User: How can an antibody grip a surface that mixes opposite charges with exposed leucines? The target is a YCII-related domain-containing protein.

Target sequence: MTTQASAAPSFHVLQYKYVPDILEKRTPFREAHLSKAGEKAAQGRIVLGGALAEPVDSALFVWKNSTTEEIEEFVKADPYILNGLVTDWSIRPYMVMIGQ

Starting Fv: VH: EVQLVESGGGLVQPGGSLRLSCAASGFTFSFYFMSWVRQAPGKGLEWVSVINTLGGTAYADSVKGRFTISRHNSKNTLYLQMNSLRAEDTAVYYCARSDLDDPVWGQGTTVTVSS VL: DIVMTQSPSFLSASVGDRVTITCRASQGISTYLAWYQQKPGKAPKLLIYAAKYLDSGVPSRFSGSGSGTEFTLTISSLQPEDFATYYCQQFSVLGILTFGQGTKLEIK

Backbone model:
């Protein structure tokens, strides 16, 4: 166990690309999806999340102090992923210059 | 079952104030944008105000500065504080869960502004 | 601001007719359009969301189409219970709603 000064927070961006008919197909899974994201938001892990619009074709989630492995666990359990609504996803470290 | 139930409507004099409430049930209230929409007698639907999931708000020009939308997420309740009421504010006021693919409406509460 | 222009304002038709109501946006709104039915004394009822998808429990005689600036609601075989006023509604990403003026449909 190490004790040291608090490190600056780390961030990652999780991005989804949706199927073209996402607005129709997400309906039965949407409450469960939002609930899982909301749990991570309540823990301070997701600090900003939403769908890009015009068109609605992707989502972006800003994660704080979370490892790639933890974010992958969220992805693998996401009802949108499990039901084939996401055609591609990525997790990348995010160098936050403004807004932290 | 998703439900929105409005209350607090009534008769009020011009210049008066009234607070509407909307009780939500059957869904996770804090996840959704919420709106007020009104309909004057014999007229079409008019958007009044919205509050987003982060507490950001927007208002129709006709009510800006007089009406305040708010939400209490732990009580699952949406509010509309209406001040400086005018005759043209007479309408049925609907609470709505504003959603692109699953909007939900209440049954409305009637506000009458008359001397 | 986006203006939603709905036509016709009034429509009279017979049982069994095919009815089309149009809605035009003053600028592109992708597919962010809903159709509502409202009967006297009742709250609006969702028929179509995202321009073309039927809400649960809506009869299949209702259909929607369009994207961008031009949208249509079609009733393929009009029934007596379809007497109502119909509204199109645009949803902005800021959560602002914009309604068309309404189409009052009367059954002969």
């Amino acid at each position: 166990m190490t004790t040291q000064a608090s490190a600056a927070p780390s961030f990652h961006v999780l991005q989804y690309k949706y199927v073209p008919d996402i607005l129709e197909k997400r309906t039965p899974f949407r409450e469960a999806h939002l609930s899982k994201a909301g749990e991570k938001a309540a823990q301070g892990r997701i600090v900003l999340g939403g769908a890009l619009a015009e068109p609605v074709d992707s989502a972006l989630f800003v994660w704080k102090n979370s490892t790639t492995e933890e974010i992958e666990e969220f992805v693998k359990a996401d009802p949108y992923i499990l039901n084939g609504l996401v055609t591609d996803w990525s997790i990348r470290p995010y160098m936050v210059m403004i807004g932290q | 079952e998703v439900q929105l139930v409005e209350s607090g409507g009534g008769l009020v004099q011009p210049g008066g104030s009234l607070r509407l409430s909307c009780a939500a049930s059957g869904f996770t209230f804090s996840f959704y944008f919420m709106s007020w929409v009104r309909q004057a007698p014999g007229k079409g639907l008019e958007w009044v105000s919205v509050i987003n999931t982060l507490g950001g708000t927007a208002y129709a020009d006709s009510v800006k500065g007089r009406f305040t939308i708010s939400r209490h997420n732990s009580k699952n309740t949406l509010y509309l504080q209406m001040n400086s009421l005018r005759a043209e504010d007479t309408a049925v006021y609907y609470c709505a869960r504003s959603d692109l693919d699953d909007p939900v409406w209440g049954q409305g509460t009637t506000v009458t502004v008359s001397s | 601001d986006i203006v939603m222009t709905q036509s016709p304002s009034f429509l009279s038709a017979s049982v069994g007719d095919r009815v089309t109501i149009t809605c035009r946006a003053s600028q592109g709104i992708s597919t962010y359009l809903a159709w509502y039915q409202q009967k006297p004394g009742k709250a609006p009822k969702l028929l179509i969301y995202a321009a073309k998808y039927l809400d649960s429990g809506v009869p299949s005689r209702f259909s929607g189409s369009g994207s961008g600036t031009e949208f249509t609601l079609t009733i393929s075989s009009l029934q007596p219970e379809d007497f109502a006023t119909y509204y199109c509604q645009q949803f902005s990403v800021l959560g602002i709603l914009t309604f068309g003026q309404g189409t009052k449909l009367e059954i002969k």

Reply: It has to pair the charges while covering the nonpolar patches. With each chain numbered sequentially, heavy-chain D99 and D101 meet the target's R26/R30 pair, heavy-chain T28 and Y32 hydrogen-bond to target E31, and heavy-chain F31 covers target L34. Light-chain residues lie against target L23, E24 and the A53–V56 loop. All structures and outcomes here are computed predictions, not measurements.

User: Is heavy-chain Y32S with light-chain Y53L neutral for binding?

Reply: No, it is predicted to be very detrimental. The parent's tyrosines respectively hydrogen-bond to target E31 and rest against E24. Shorter replacements may fail to reach, but the mutant cannot be placed reliably.

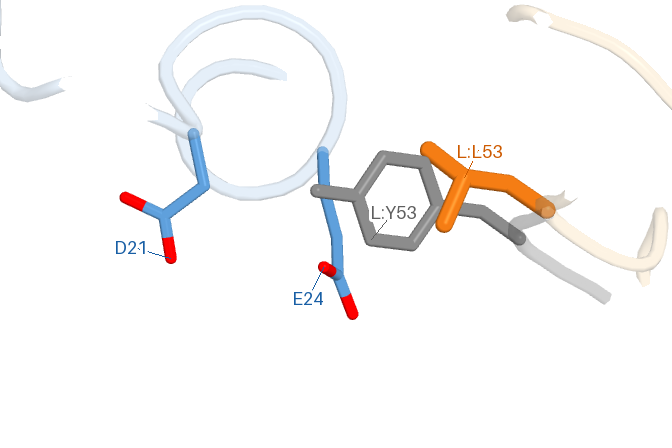
Light-chain Y53L near target D21 and E24, with the old side chain gray, the new orange and target residues blue. Each close-up shows one of several predicted models, with close polar atoms joined by dashes; the text follows the consensus of the predictions, so the two can differ.

User: Would heavy-chain F33Y plus N52D bind more weakly than the parent, or more strongly?

Reply: Neither; the predictions are roughly equal. These positions make no lasting target contact before or after, and the parent stays.

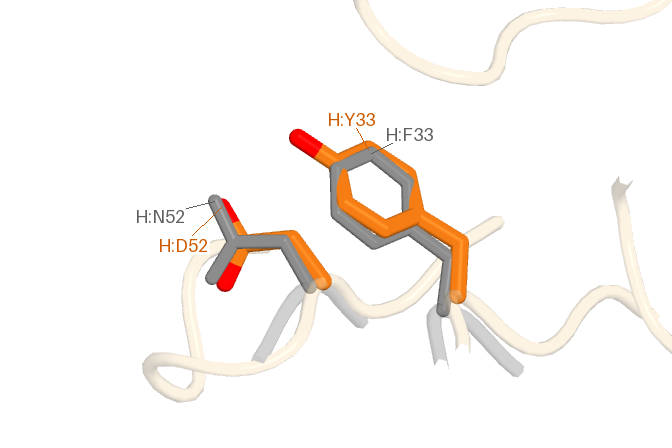
Heavy-chain F33Y and N52D, with no target residue close enough to draw.

User: Would heavy-chain F31K with light-chain Y53M compromise the hold?

Reply: Yes, severely, by prediction. The swaps remove rings lying against target L34, S35 and G38, and against E24, respectively. Flexible chains may cover these surfaces poorly, though no dependable structure emerges.

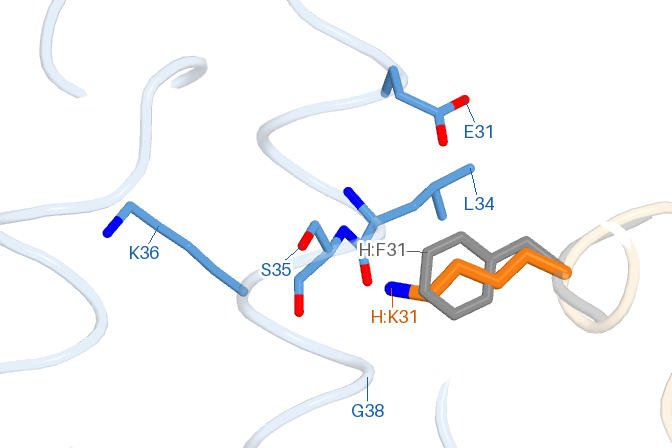
Heavy-chain F31K, overlaid on the parent's pose, near target L34, S35 and G38.

User: How does heavy-chain F31W with light-chain S30T change affinity?

Reply: Predicted affinity is about unchanged, so neither is kept. Tryptophan trades target G38 for E31, and threonine reaches target E54, but heavy-chain T28 loses its hydrogen bonds to E31. Gains and losses may cancel.

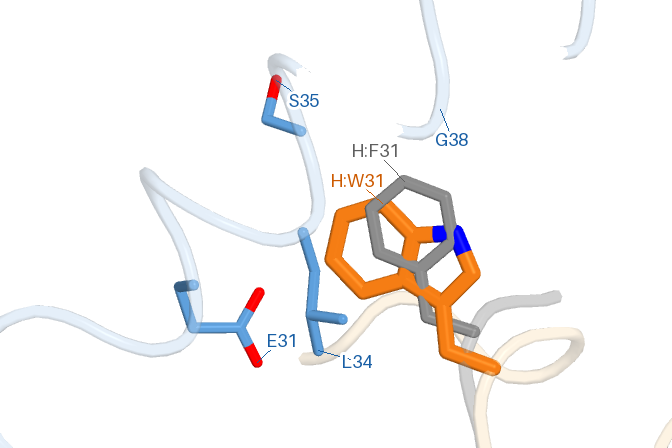
Heavy-chain F31W beside target E31, L34, S35 and G38.

User: Is heavy-chain Y32N plus D101N a neutral change?

Reply: No, modelled binding is far worse, with no trustworthy pose. Asparagine resembles aspartate in shape but cannot form its salt bridges to target R26 and R30. Losing tyrosine's hydrogen bond to target E31 may also matter.

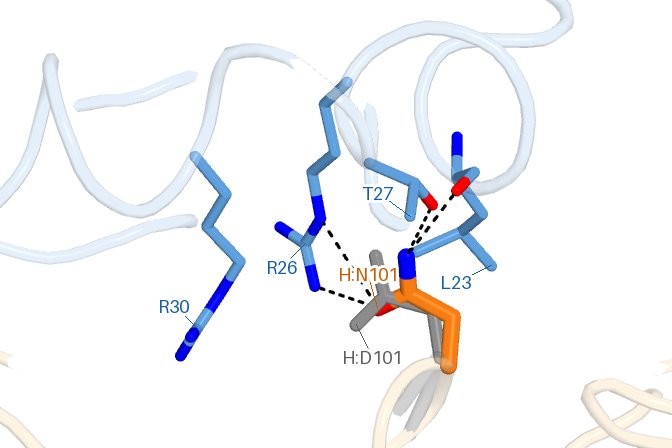
Heavy-chain D101N near target R26 and R30.

User: Would heavy-chain D99L with light-chain Y32H be a weaker binder or a stronger one?

Reply: Much weaker is the prediction. Leucine cannot keep the salt bridge to target R30, and histidine may miss tyrosine's hydrogen bonds to the target backbone at E54 and V56. The mutant's own contacts are uncertain.

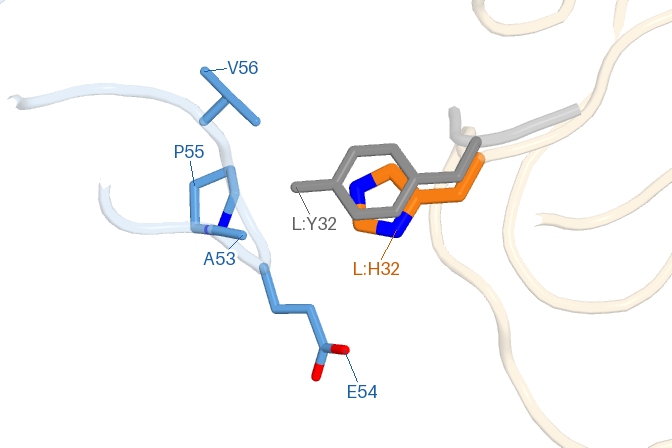
Light-chain Y32H, overlaid on the parent's pose, beside target A53 through V56.

User: Would heavy-chain T28Y loosen the grip?

Reply: Unlikely; the predicted grip tightens, and this becomes the parent. Tyrosine gives up threonine's side-chain hydrogen bond to target E31, keeps the backbone one, and lies against L34 and S35. Heavy-chain Y32 also gains target L34. Broader helix coverage apparently outweighs heavy-chain F31 leaving target S35 and light-chain Y32 losing its packing against target V56.

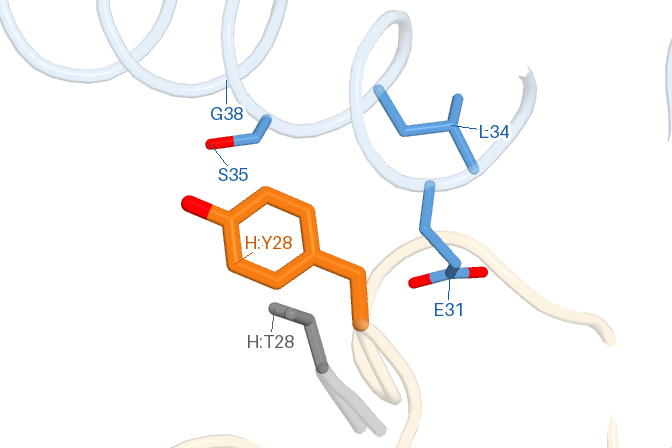
Heavy-chain T28Y beside target E31, L34 and S35.

User: What does heavy-chain Y28F plus L100F do to affinity?

Reply: It is expected to lower it. Heavy-chain F28 retains only target S35, losing L34 and the backbone bond to E31. Heavy-chain F100 gains packing against target L23 and V56, but either swap could be responsible.

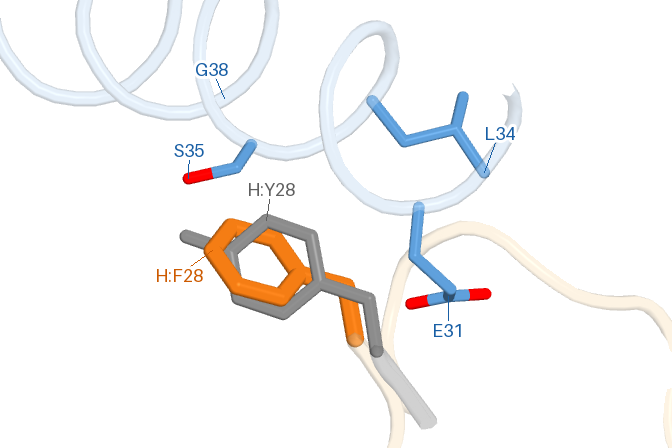
Heavy-chain Y28F near target E31, L34 and S35.

User: Is binding indifferent to heavy-chain D99T plus D101Q?

Reply: No, predicted binding drops sharply, leaving no convincing pose. Both replacements are polar but uncharged, which suggests that target R26 and R30 need negative partners.

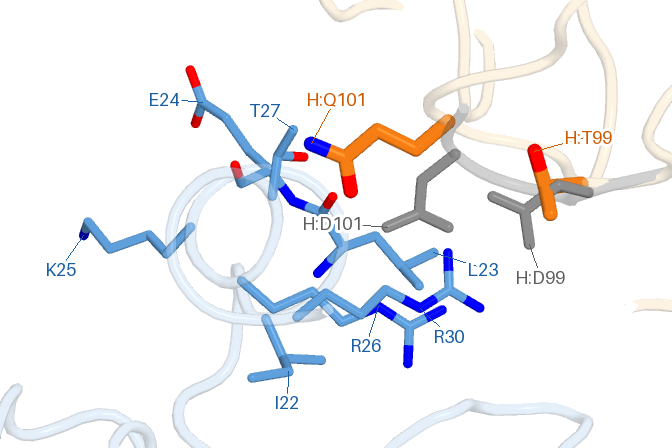
Heavy-chain D99T and D101Q, overlaid on the parent's pose, near target L23, R26 and R30.

User: Would heavy-chain Y28T with light-chain A50Y weaken or strengthen binding?

Reply: Weaken it greatly, as modelled. Threonine regains its side-chain bond to target E31, but helix packing thins overall. That undoes an earlier gain. The light-chain tyrosine contacts target L23, yet the size of the drop suggests its bulk adds a cost.

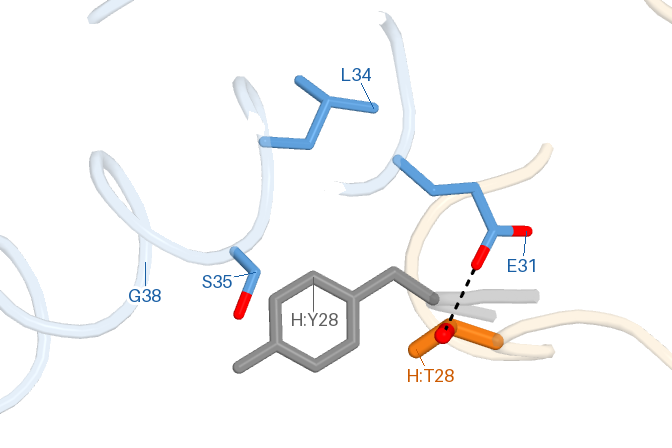
Heavy-chain Y28T beside target E31, L34 and S35.

User: Would light-chain Y32S plus V93L compromise the hold?

Reply: Unlikely; the computed hold is similar, and the parent stays. Serine loses the hydrogen bonds to the backbone of target E54 and V56. Leucine adds target A53 to its E54 contact, and heavy-chain Y28 settles against target E31, perhaps compensating.

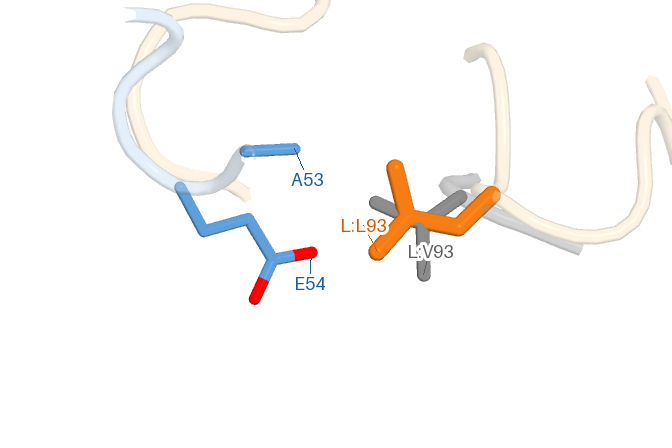
Light-chain V93L near target A53 and E54.

User: How does light-chain S30F plus V93L affect affinity?

Reply: It raises predicted affinity greatly, and both swaps carry forward. Phenylalanine covers target E54 and P55, where serine had no stable contact, while leucine again spans A53 and E54. This loop seems to reward nonpolar packing, even against glutamate. Light-chain Y32 is also retained this time, so phenylalanine's share is not isolated.

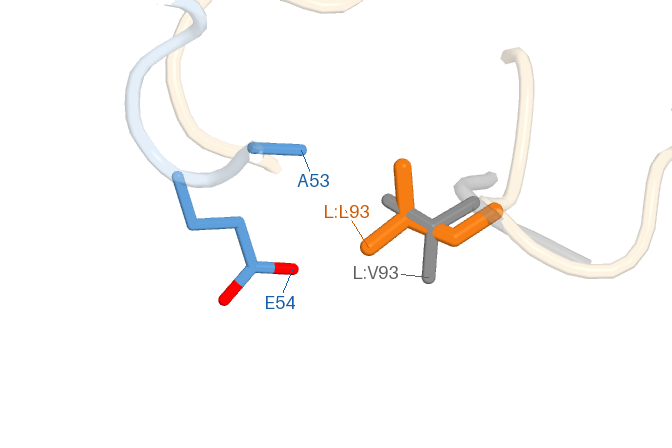
Light-chain V93L beside target A53 and E54.

User: Is light-chain Y53H plus L93K neutral?

Reply: No, it is strongly detrimental to computed binding. Histidine adds a hydrogen bond to target E24, and lysine forms a salt bridge with E54, but leucine's packing disappears. Polar pairs compete with water and may not repay the lost coverage.

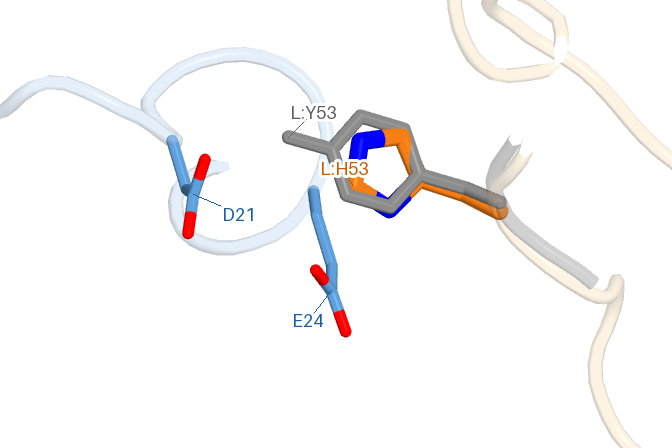
Light-chain Y53H near target D21 and E24.

User: Would heavy-chain Y32K plus D99Q bind less tightly or more?

Reply: Far less tightly, by prediction, and its placement is unreliable. It removes a ring touching target R30, E31 and L34, along with a salt bridge to R30. Both losses plausibly contribute.

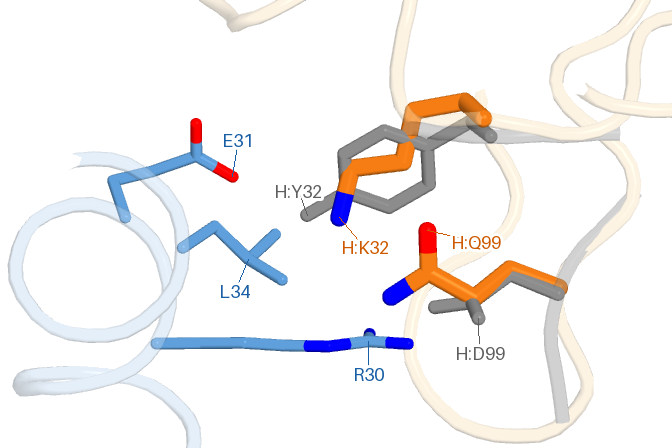
Heavy-chain Y32K and D99Q, overlaid on the parent's pose, near target R30, E31 and L34.

User: Would heavy-chain N52Q plus D102N undermine the hold?

Reply: Unlikely; the modelled hold tightens, making this the parent. Aspartate only grazes target T27, and neither new residue steadily touches the target. Light-chain Y53 gains contact with target D21, but the swapped residues' contacts do not explain the improvement.

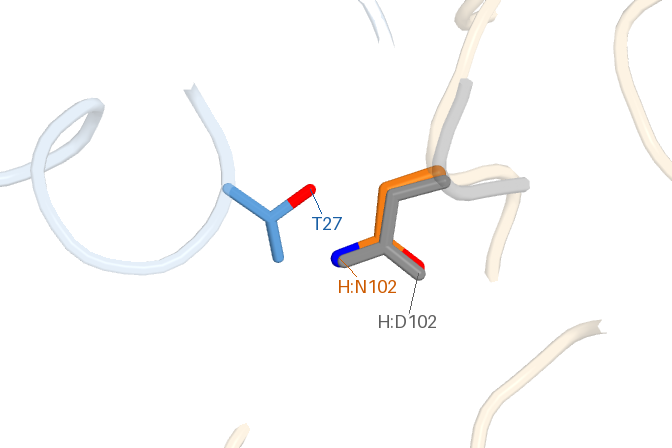
Heavy-chain D102N near target T27.

User: How does affinity respond to heavy-chain Y32K plus L100Y?

Reply: It is predicted to fall steeply. Lysine forms a salt bridge with target E31, and heavy-chain Y100 adds packing against target V56 and a hydrogen bond to R26. These may not replace the old ring's coverage of target R30, E31 and L34, or the bulkier residue at heavy-chain 100 may fit poorly.

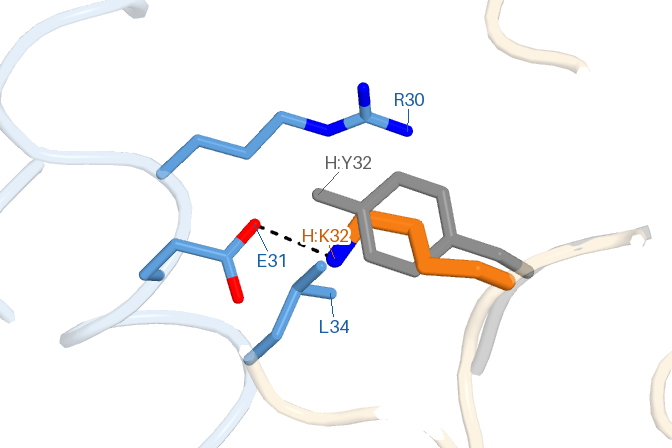
Heavy-chain Y32K beside target R30, E31 and L34.

User: Is heavy-chain F31L plus F33Y neutral for binding?

Reply: No, it is predicted to be beneficial, and both are kept. Leucine retains target L34 but loses G38, while heavy-chain 33 still makes no stable contact. The contacts leave this gain unexplained.

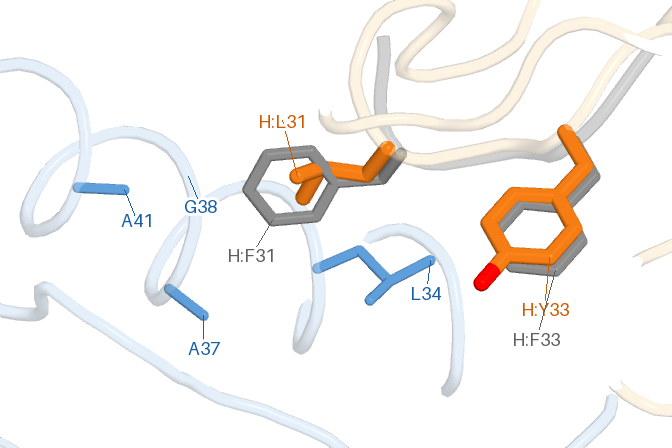
Heavy-chain F31L and F33Y, with target L34, A37, G38 and A41.

User: Which design comes out best overall?

Reply: The one carrying heavy-chain T28Y, F31L, F33Y, N52Q and D102N with light-chain S30F and V93L. Its predicted binding is far better than the starting design's, and its interface is confidently modelled.

Final Fv: VH: EVQLVESGGGLVQPGGSLRLSCAASGFYFSLYYMSWVRQAPGKGLEWVSVIQTLGGTAYADSVKGRFTISRHNSKNTLYLQMNSLRAEDTAVYYCARSDLDNPVWGQGTTVTVSS VL: DIVMTQSPSFLSASVGDRVTITCRASQGIFTYLAWYQQKPGKAPKLLIYAAKYLDSGVPSRFSGSGSGTEFTLTISSLQPEDFATYYCQQFSLLGILTFGQGTKLEIK

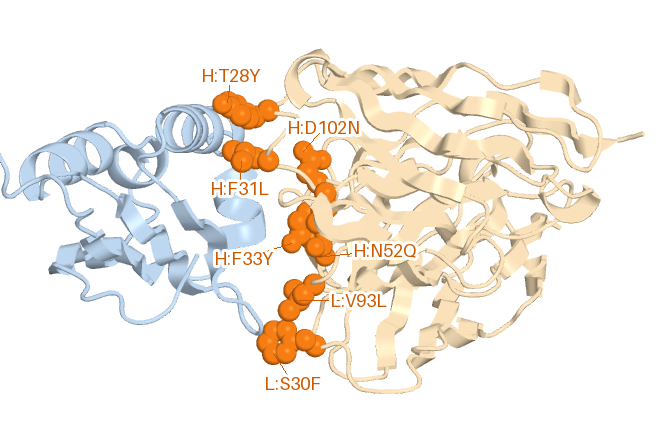
The final complex, with the target pale blue, the binder pale orange and changed side chains as orange spheres.

User: What does this target want from a binder?

Reply: The predictions favor an acidic anchor flanked by rings and leucines. Heavy-chain D99 pairs with target R30, and heavy-chain D101 with target R26 and R30. Heavy-chain Y28 and Y32 hydrogen-bond to target E31 and cover its helix, while heavy-chain L31 and L100 meet target L34 and L23 respectively. Light-chain F30, Y32 and L93 cover the target loop around E54, and light-chain Y53 lies against target D21 and E24.

They disfavor neutralizing the anchor, replacing heavy-chain Y32 or light-chain Y53, and adding rings at heavy-chain 100 or light-chain 50, although all that evidence comes from paired swaps. Near the target's glutamates, they favor keeping broad packing over trading it for a lysine salt bridge.